Interviewer: The starting design is an 80-residue minibinder, and its target is a DUF4249 family protein from Ignavibacteriota, possibly just one domain.

Target: MKILWTTTLSTLLLILLTGCDSTYEHVFIVENGLSEPITVEYMTLEIPSDSLYVRTIGAHQKDTIARKNAVRGRNEDAPDTYASFDEMTYFPLFRVRNMAGDTSTAPFRERTEWTYTLIEQDLGQYDLFVDTTDFR

Starting design: SPLPRQLRHLQLRRQLVRLAQREFERIIQHRMQEEREERRRNQQQGQTQEEREERELEYAREMQEINREMNEVIEQIERA

Co-folded model of the target and the binder:
């Protein structure tokens, strides 16, 4: 107890002396608007990951498919990092398949397909909604 | 006095890291735009589904490699 307290206090003092270590998180959520499961296949820029991620999202369910941590200036809100870009650069590969195995042609990597919400100062959320019109 | 100099050194390092991160995002965005244009040309030339999926995976691995190299640069800056 006291050793953990002194270690914690020493760590906090080191952080204060460095003066700029403020982190934030982005979460990326996909909501399935279909009445059947969908499969999301994606890659991220996280290290060390060469893997193709595969997530199945049940009918009318949502799932957090990725989380990303980054550093910002002290007292700044978690930014919409992709507001000045055309695409969600964090996902170099992003595909959605329906139960029949059809791959959607919707441009899910475009920034305009996602909605950014500031949840807390250190937590930003990107939401993608998939519905039946994405599979024509 | 050494403390004010040490604080300036830390501030410069953090500024360099932030600039590197910003430049990295620009490089990634530019490469994505190039891939978008190349994909359009390949579709006009009659690309098969298998060829497209292989190209997409190869591109994604290239982007991950670029990201890994930039993170190594950032790590080197933080250690200096």
């Amino acid at each position: 107890m006291k050793i953990l307290w002194t270690t914690t206090l020493s760590t906090l003092l080191l952080i204060l002396l460095t003066g700029c270590d403020s982190t934030y998180e982005h979460v990326f959520i996909v909501e399935n608007g279909l009445s059947e499961p969908i499969t999301v296949e994606y890659m991220t820029l996280e290290i060390p990951s060469d893997s193709l991620y595969v997530r199945t999202i049940g009918a009318h369910q949502k799932d957090t498919i990725a989380r990303k941590n980054a550093v910002r200036g002290r007292n700044e809100d978690a930014p919409d990092t992709y507001a000045s870009f055309d695409e969600m650069t964090y996902f170099p590969l992003f595909r959605v398949r329906n139960m029949a195995g059809d791959t959607s042609t919707a441009p899910f990597r475009e920034r305009t397909e996602w909605t950014y919400t500031l949840i807390e100062q250190d937590l930003g959320q990107y939401d993608l909604f998939v519905d039946t019109t994405d599979f024509r | 006095s050494p403390l004010p100099r040490q604080l300036r050194h830390l501030q410069l390092r953090r500024q360099l890291v932030r600039l590197a991160q910003r430049e990295f995002e620009r490089i990634i965005q530019h490469r994505m735009q190039e891939e978008r244009e190349e994909r359009r040309r390949n579709q006009q030339q009659g690309q098969t589904q298998e060829e497209r999926e292989e190209r997409e995976l190869e591109y994604a691995r290239e982007m991950q490699e670029i990201n890994r190299e930039m993170n190594e640069v950032i790590e080197q800056i933080e250690r200096a």

How does the binder sit?

Designer: All structures and binding outcomes here are computed, not measured. Two helices lie mostly against target loops. On helix 1, E25 and Q29 rest on target F85, I28 and M32 meet target T89, and R36 forms salt bridges with target E87 and E110. On helix 2, Y59, A60 and M63 gather around target P92, while E53 and E56 pair with target R97 and R95. This design is the first incumbent, meaning the best so far, and each trial mutates the current incumbent.

Interviewer: Would E25D+M32Q+M63L disrupt binding?

Designer: No, predicted binding looks undisturbed. The shorter D25 still reaches target F85, and L63 keeps target P92. Q32 holds target T89 but lets go of E87. The binder shifts, and its Y59 leaves target P92. With no gain overall, the incumbent stays.

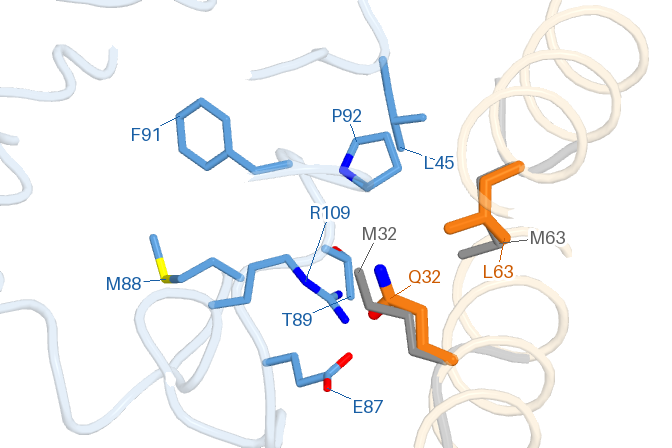
M32Q and M63L near target E87, T89 and P92, with old side chains gray, new ones orange and target residues blue. In every panel, a dashed line is a polar contact in that particular model; the description keeps to bonds found in a majority of the models.

Interviewer: I need a binder at least as good as the incumbent. Does Q64I clear that bar?

Designer: No, it is predicted to fall far short. On helix 2, Q64 hydrogen-bonds to the target backbone at T44 and S49. Isoleucine cannot, and the variant has no reliable placement. This particular design may depend on those bonds.

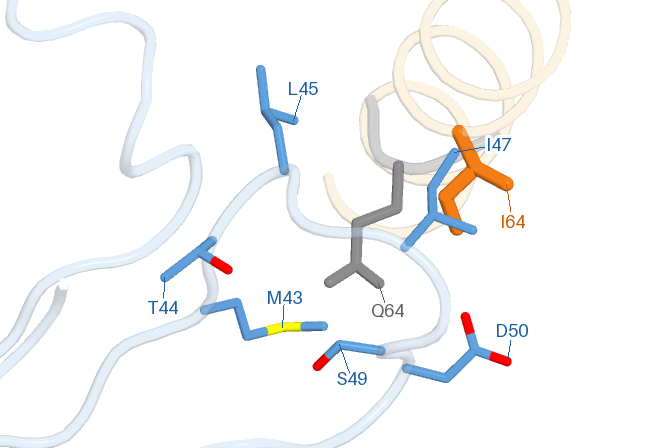
Q64I laid onto the earlier pose, near target T44 and S49.

Interviewer: Is L7F going to bind worse?

Designer: Yes, far worse in the prediction. L7, early in helix 1, only grazes target L17, yet with phenylalanine the binding mode becomes uncertain. So slight a contact doesn't explain the loss.

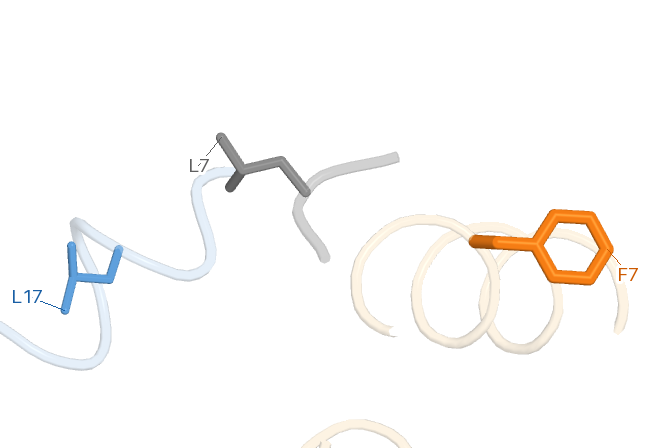
L7F laid onto the earlier pose, beside target L17.

Interviewer: Is E56L predicted to improve on the incumbent?

Designer: No, it is a step backward. E56 on helix 2 forms a salt bridge with target R95, and the leucine variant finds no dependable pose. Removing the arginine's charge partner is the likely cause.

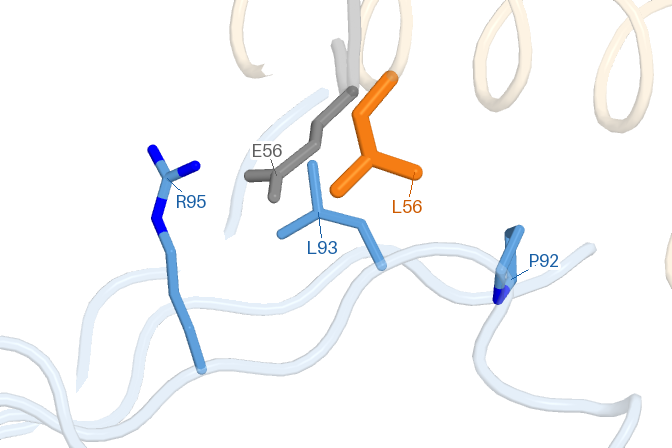
E56L near target P92, L93 and R95.

Interviewer: Would N67I disrupt binding?

Designer: Yes, predicted binding suffers. N67 on helix 2 both lies against target L45 and hydrogen-bonds to its backbone. Isoleucine could supply the packing but not the bond, which may be why no convincing complex emerges.

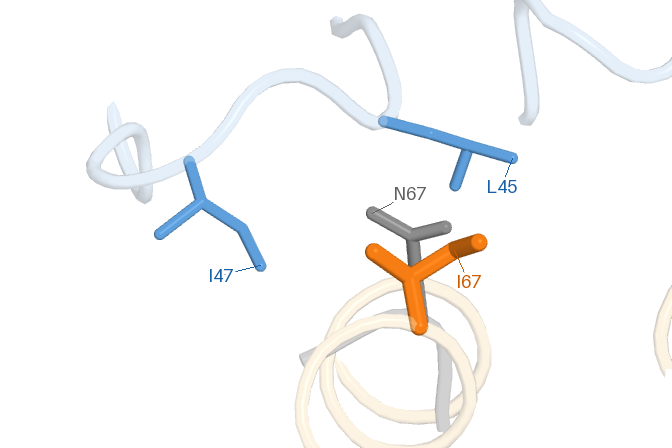
N67I laid onto the earlier pose, near target L45 and I47.

Interviewer: Does Q29M at least match the incumbent?

Designer: No, its predicted binding is far weaker. Q29 on helix 1 rests against target F85, and the methionine variant cannot be placed with confidence. Methionine normally suits an aromatic neighbour, so the contacts leave this unexplained.

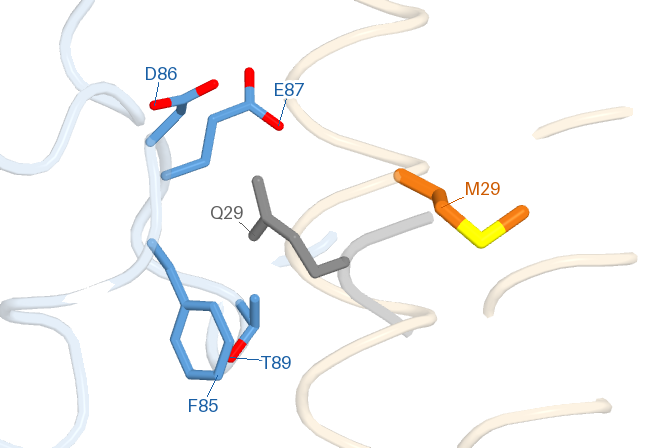
Q29M laid onto the earlier pose, near target F85 and E87.

Interviewer: Will I28R+M32F+R39F bind worse?

Designer: No, it is predicted to bind better, and becomes the incumbent. All three sit on helix 1. R28 keeps isoleucine's packing on target L45 and T89. F32 lies on target D86 and E87, where methionine met E87 and T89. F39 has no steady partner, but removes a positive charge from beside target R109.

Binder Q29 gains hydrogen bonds to the target backbone at D86 and E87, and binder Y59 gains one to E87 while leaving P92. Binder R36 loses its bridge to target E87, and binder A60 leaves target M43. No single mutation can take the credit.

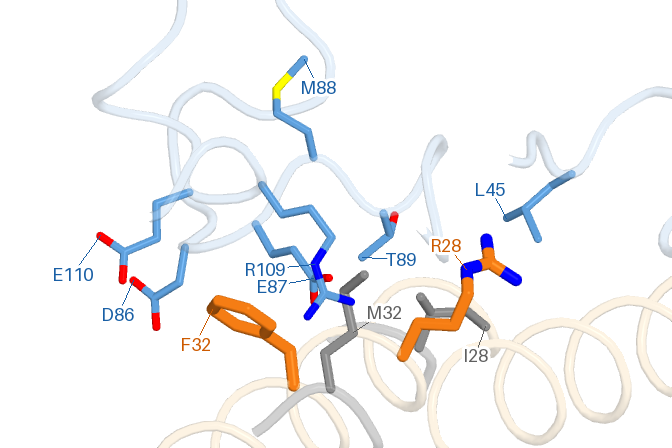
M32F and I28R near target L45, D86, E87 and T89.

Interviewer: Is F32K an improvement?

Designer: No, the prediction is a large step backward, with no trustworthy pose. Lysine might seem a natural partner for target D86 and E87, but F32 packs against them, and a flexible, charged chain probably cannot replace that broad surface.

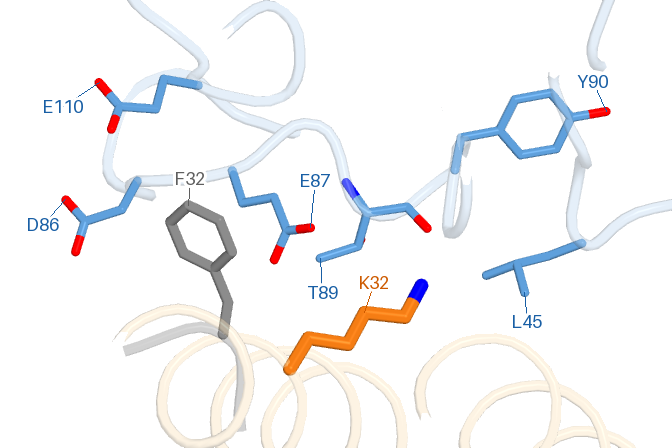
F32K laid onto the earlier pose, near target D86 and E87.

Interviewer: Would Q64I disrupt binding in the present incumbent?

Designer: No, this time it enhances predicted binding, and it is carried forward. I64 trades the backbone hydrogen bonds at target T44 and S49 for packing on S49 and P92, although binder R68 loses a salt bridge with target D50. The helix 1 mutations may now secure the binder enough for that trade to pay.

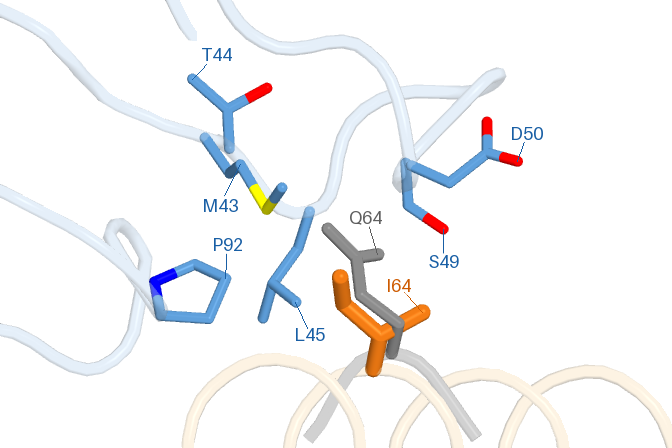
Q64I near target T44, S49 and P92.

Interviewer: Does R36Y clear the bar set by this incumbent?

Designer: No, it is predicted to fall short. R36 on helix 1 now bridges target D86 and E110, whereas tyrosine only brushes E110. Binder I64 picks up target M43, apparently too little to offset losing a positive charge in this acidic patch.

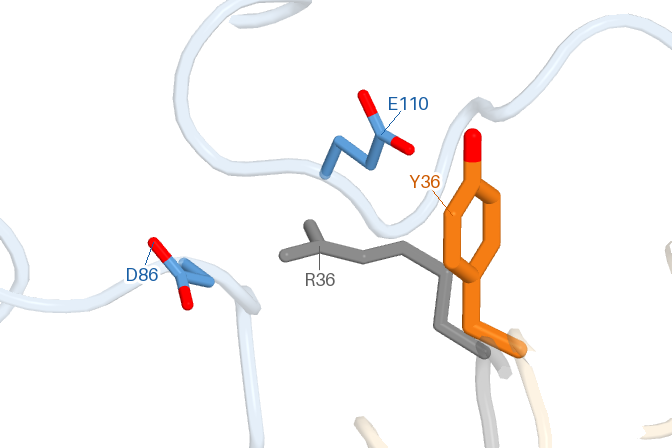
R36Y near target D86 and E110.

Interviewer: Is Q29S going to bind worse?

Designer: No, about equally in the prediction, so the incumbent stays. Serine keeps target F85 but gives up packing on E87 and the backbone bonds at D86 and E87. Those bonds seem dispensable here.

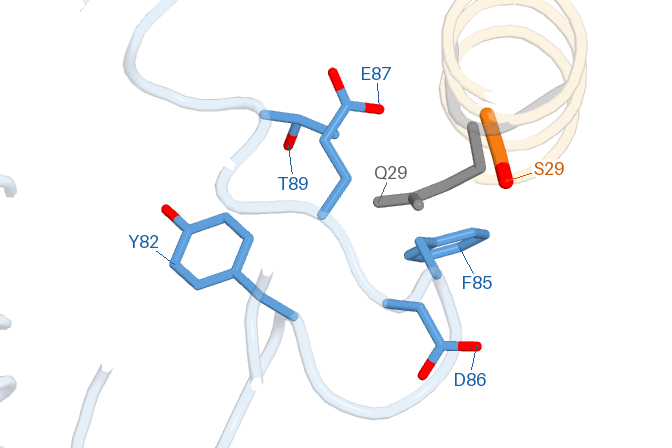
Q29S near target F85, D86 and E87.

Interviewer: Is the reversion F39R predicted to be an improvement?

Designer: No, it is much worse, and the pose becomes unreliable. F39 makes only glancing contact with target R109, so its value may lie in keeping a like charge away from that arginine.

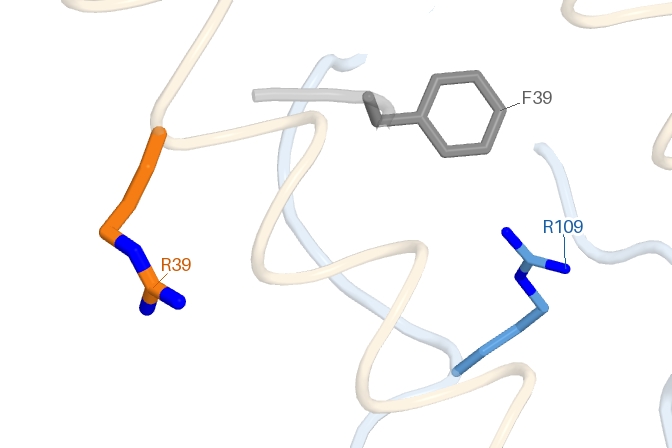
F39R laid onto the earlier pose, beside target R109.

Interviewer: Would Q33I disrupt binding?

Designer: Yes, severely, according to the prediction. Q33 on helix 1 hydrogen-bonds to target D86, and with isoleucine no credible arrangement appears. A nonpolar side chain plausibly leaves that carboxylate short of a partner.

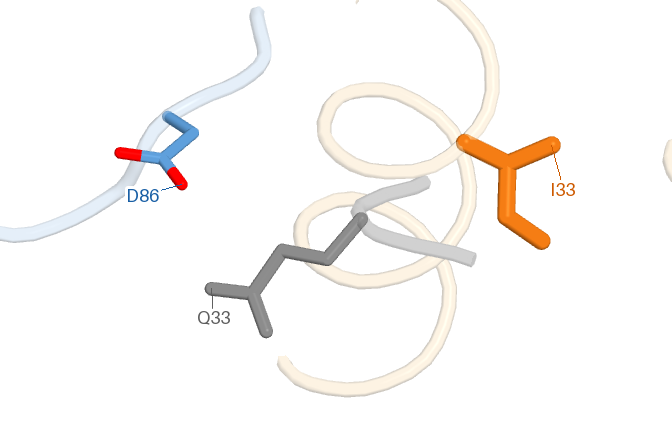
Q33I laid onto the earlier pose, beside target D86.

Interviewer: Is Y59F at least as good as the incumbent?

Designer: Yes, it is predicted to surpass it, and takes its place. Y59 on helix 2 hydrogen-bonds to target E87 and leans on R109. Without the hydroxyl, F59 merely skims target P92 and R109. Binder F32 moves from target D86 and E110 onto T89 and R109, binder Q33 gains packing on target E87, and binder R36 loses its bridge to target D86. The benefit probably comes from the neighbours resettling.

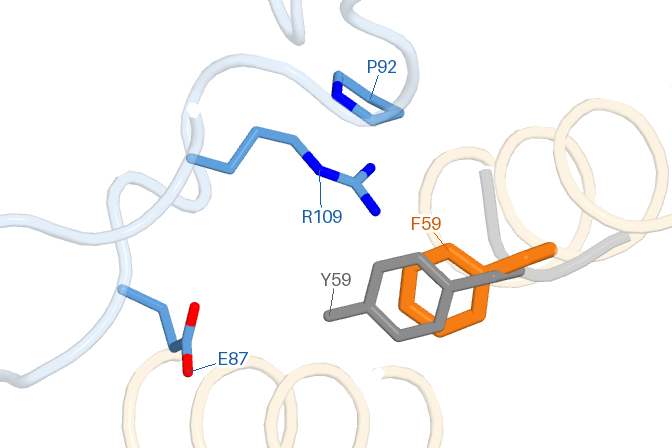
Y59F near target E87, P92 and R109.

Interviewer: Will Q29W bind worse?

Designer: Yes, predicted binding is worse. Q29 now contacts target F85, E87 and T89 and bonds to the backbone of D86 and E87. Tryptophan engages only F85, by packing and a backbone bond. Binder F59 gains target R109, but binder R28 loses target T89 and binder Q33 loses target D86 and E87. Since serine was tolerated earlier, bulk disturbing the neighbours seems the likelier problem.

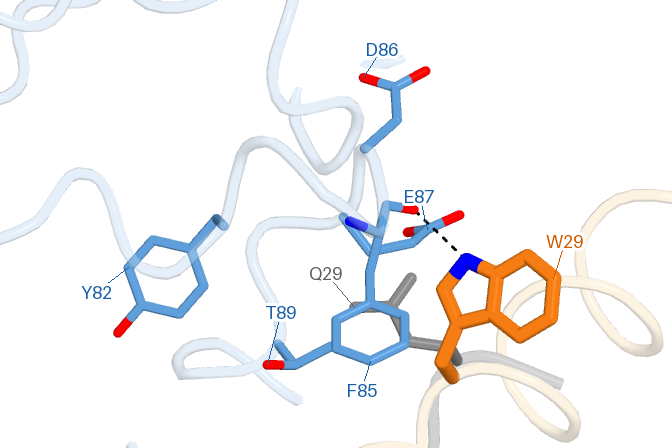
Q29W near target F85, D86, E87 and T89.

Interviewer: Does F32V improve on the incumbent?

Designer: No, it is a predicted step backward. The ring spans target E87, T89 and R109, while valine reaches only E87 and is presumably too small. Binder R14 and M63 gain packing on target D21 and T89 respectively, but binder Q33 loses target E87 and binder R52 loses its bond to the backbone of target T103.

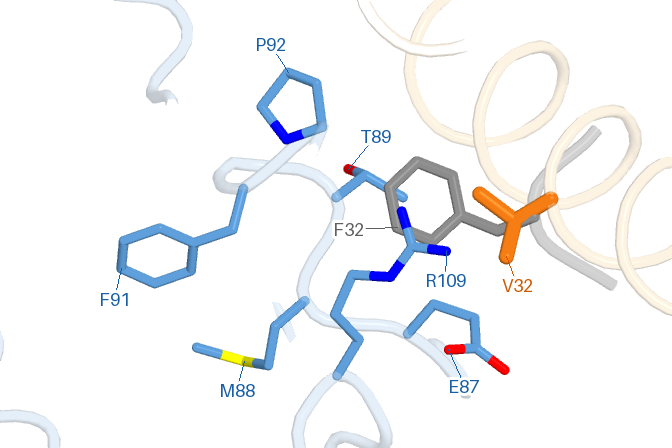
F32V near target E87, T89 and R109.

Interviewer: Would Q29F+F39R+N71Q disrupt binding?

Designer: Yes, predicted binding weakens. F29 keeps only target F85. R39 gives up phenylalanine's packing on target T105 and bridges to E87, but sits near the like-charged R109. On helix 2, Q71 settles on target I47, which asparagine hardly reached. Binder E35 gains a bridge to target R109 while nearing the like-charged E87. Binder E25 and R28 lose target T89, and binder F32 loses target R109. Earlier trials cast suspicion on F29 and R39, but their effects cannot be separated here.

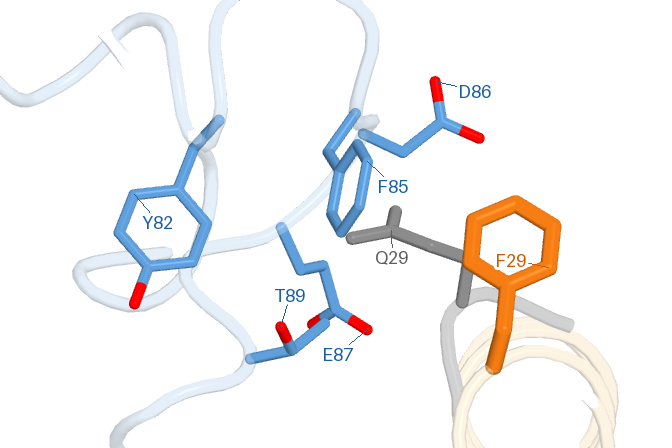
Q29F near target F85, D86, E87 and T89.

Interviewer: Which design is best overall?

Designer: The one carrying I28R+M32F+R39F+Y59F+Q64I. It is predicted to bind far better than the start, with a confidently modelled interface.

Final design: SPLPRQLRHLQLRRQLVRLAQREFERIRQHRFQEEREEFRRNQQQGQTQEEREERELEFAREMIEINREMNEVIEQIERA

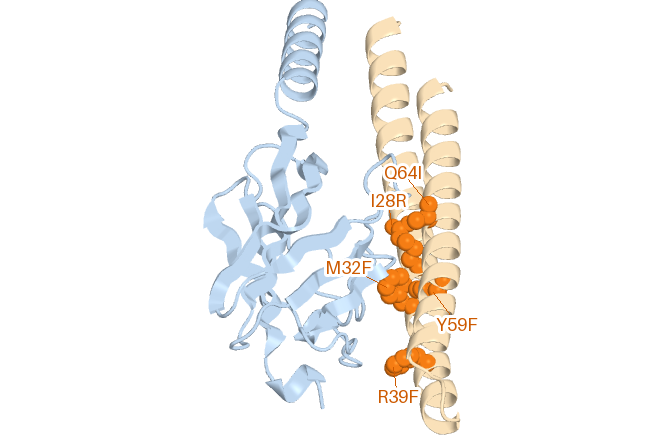
The whole final complex, with the target pale blue, the binder pale orange and side chains that differ from the start as orange spheres.

Interviewer: What does this target want from a binder?

Designer: On helix 1, the predictions favor a broad side chain, phenylalanine, at 32 across target E87, T89 and R109. Beside it they favor a hydrogen-bond donor at 33 for target D86, and arginine at 36 for target E87 and E110. Position 29, against target F85, takes glutamine or serine, and 39 does better with phenylalanine than arginine. R28 packs on target L45 and T89, though it is never tested alone.

On helix 2, they favor an acid at 56 for target R95 and asparagine at 67 for the backbone of target L45. Binder Q49, R52 and E53 add polar contacts around target T103, while A60, M63 and I64 cover target P92. Isoleucine at 64 helps only once helix 1 is remodelled, and in that setting phenylalanine also beats tyrosine at 59.

The predictions argue against large hydrophobic residues at 29, lysine or valine at 32, positive charge at 39, phenylalanine at 7, and hydrophobic replacements for the polar residues at 33, 36, 56 and 67.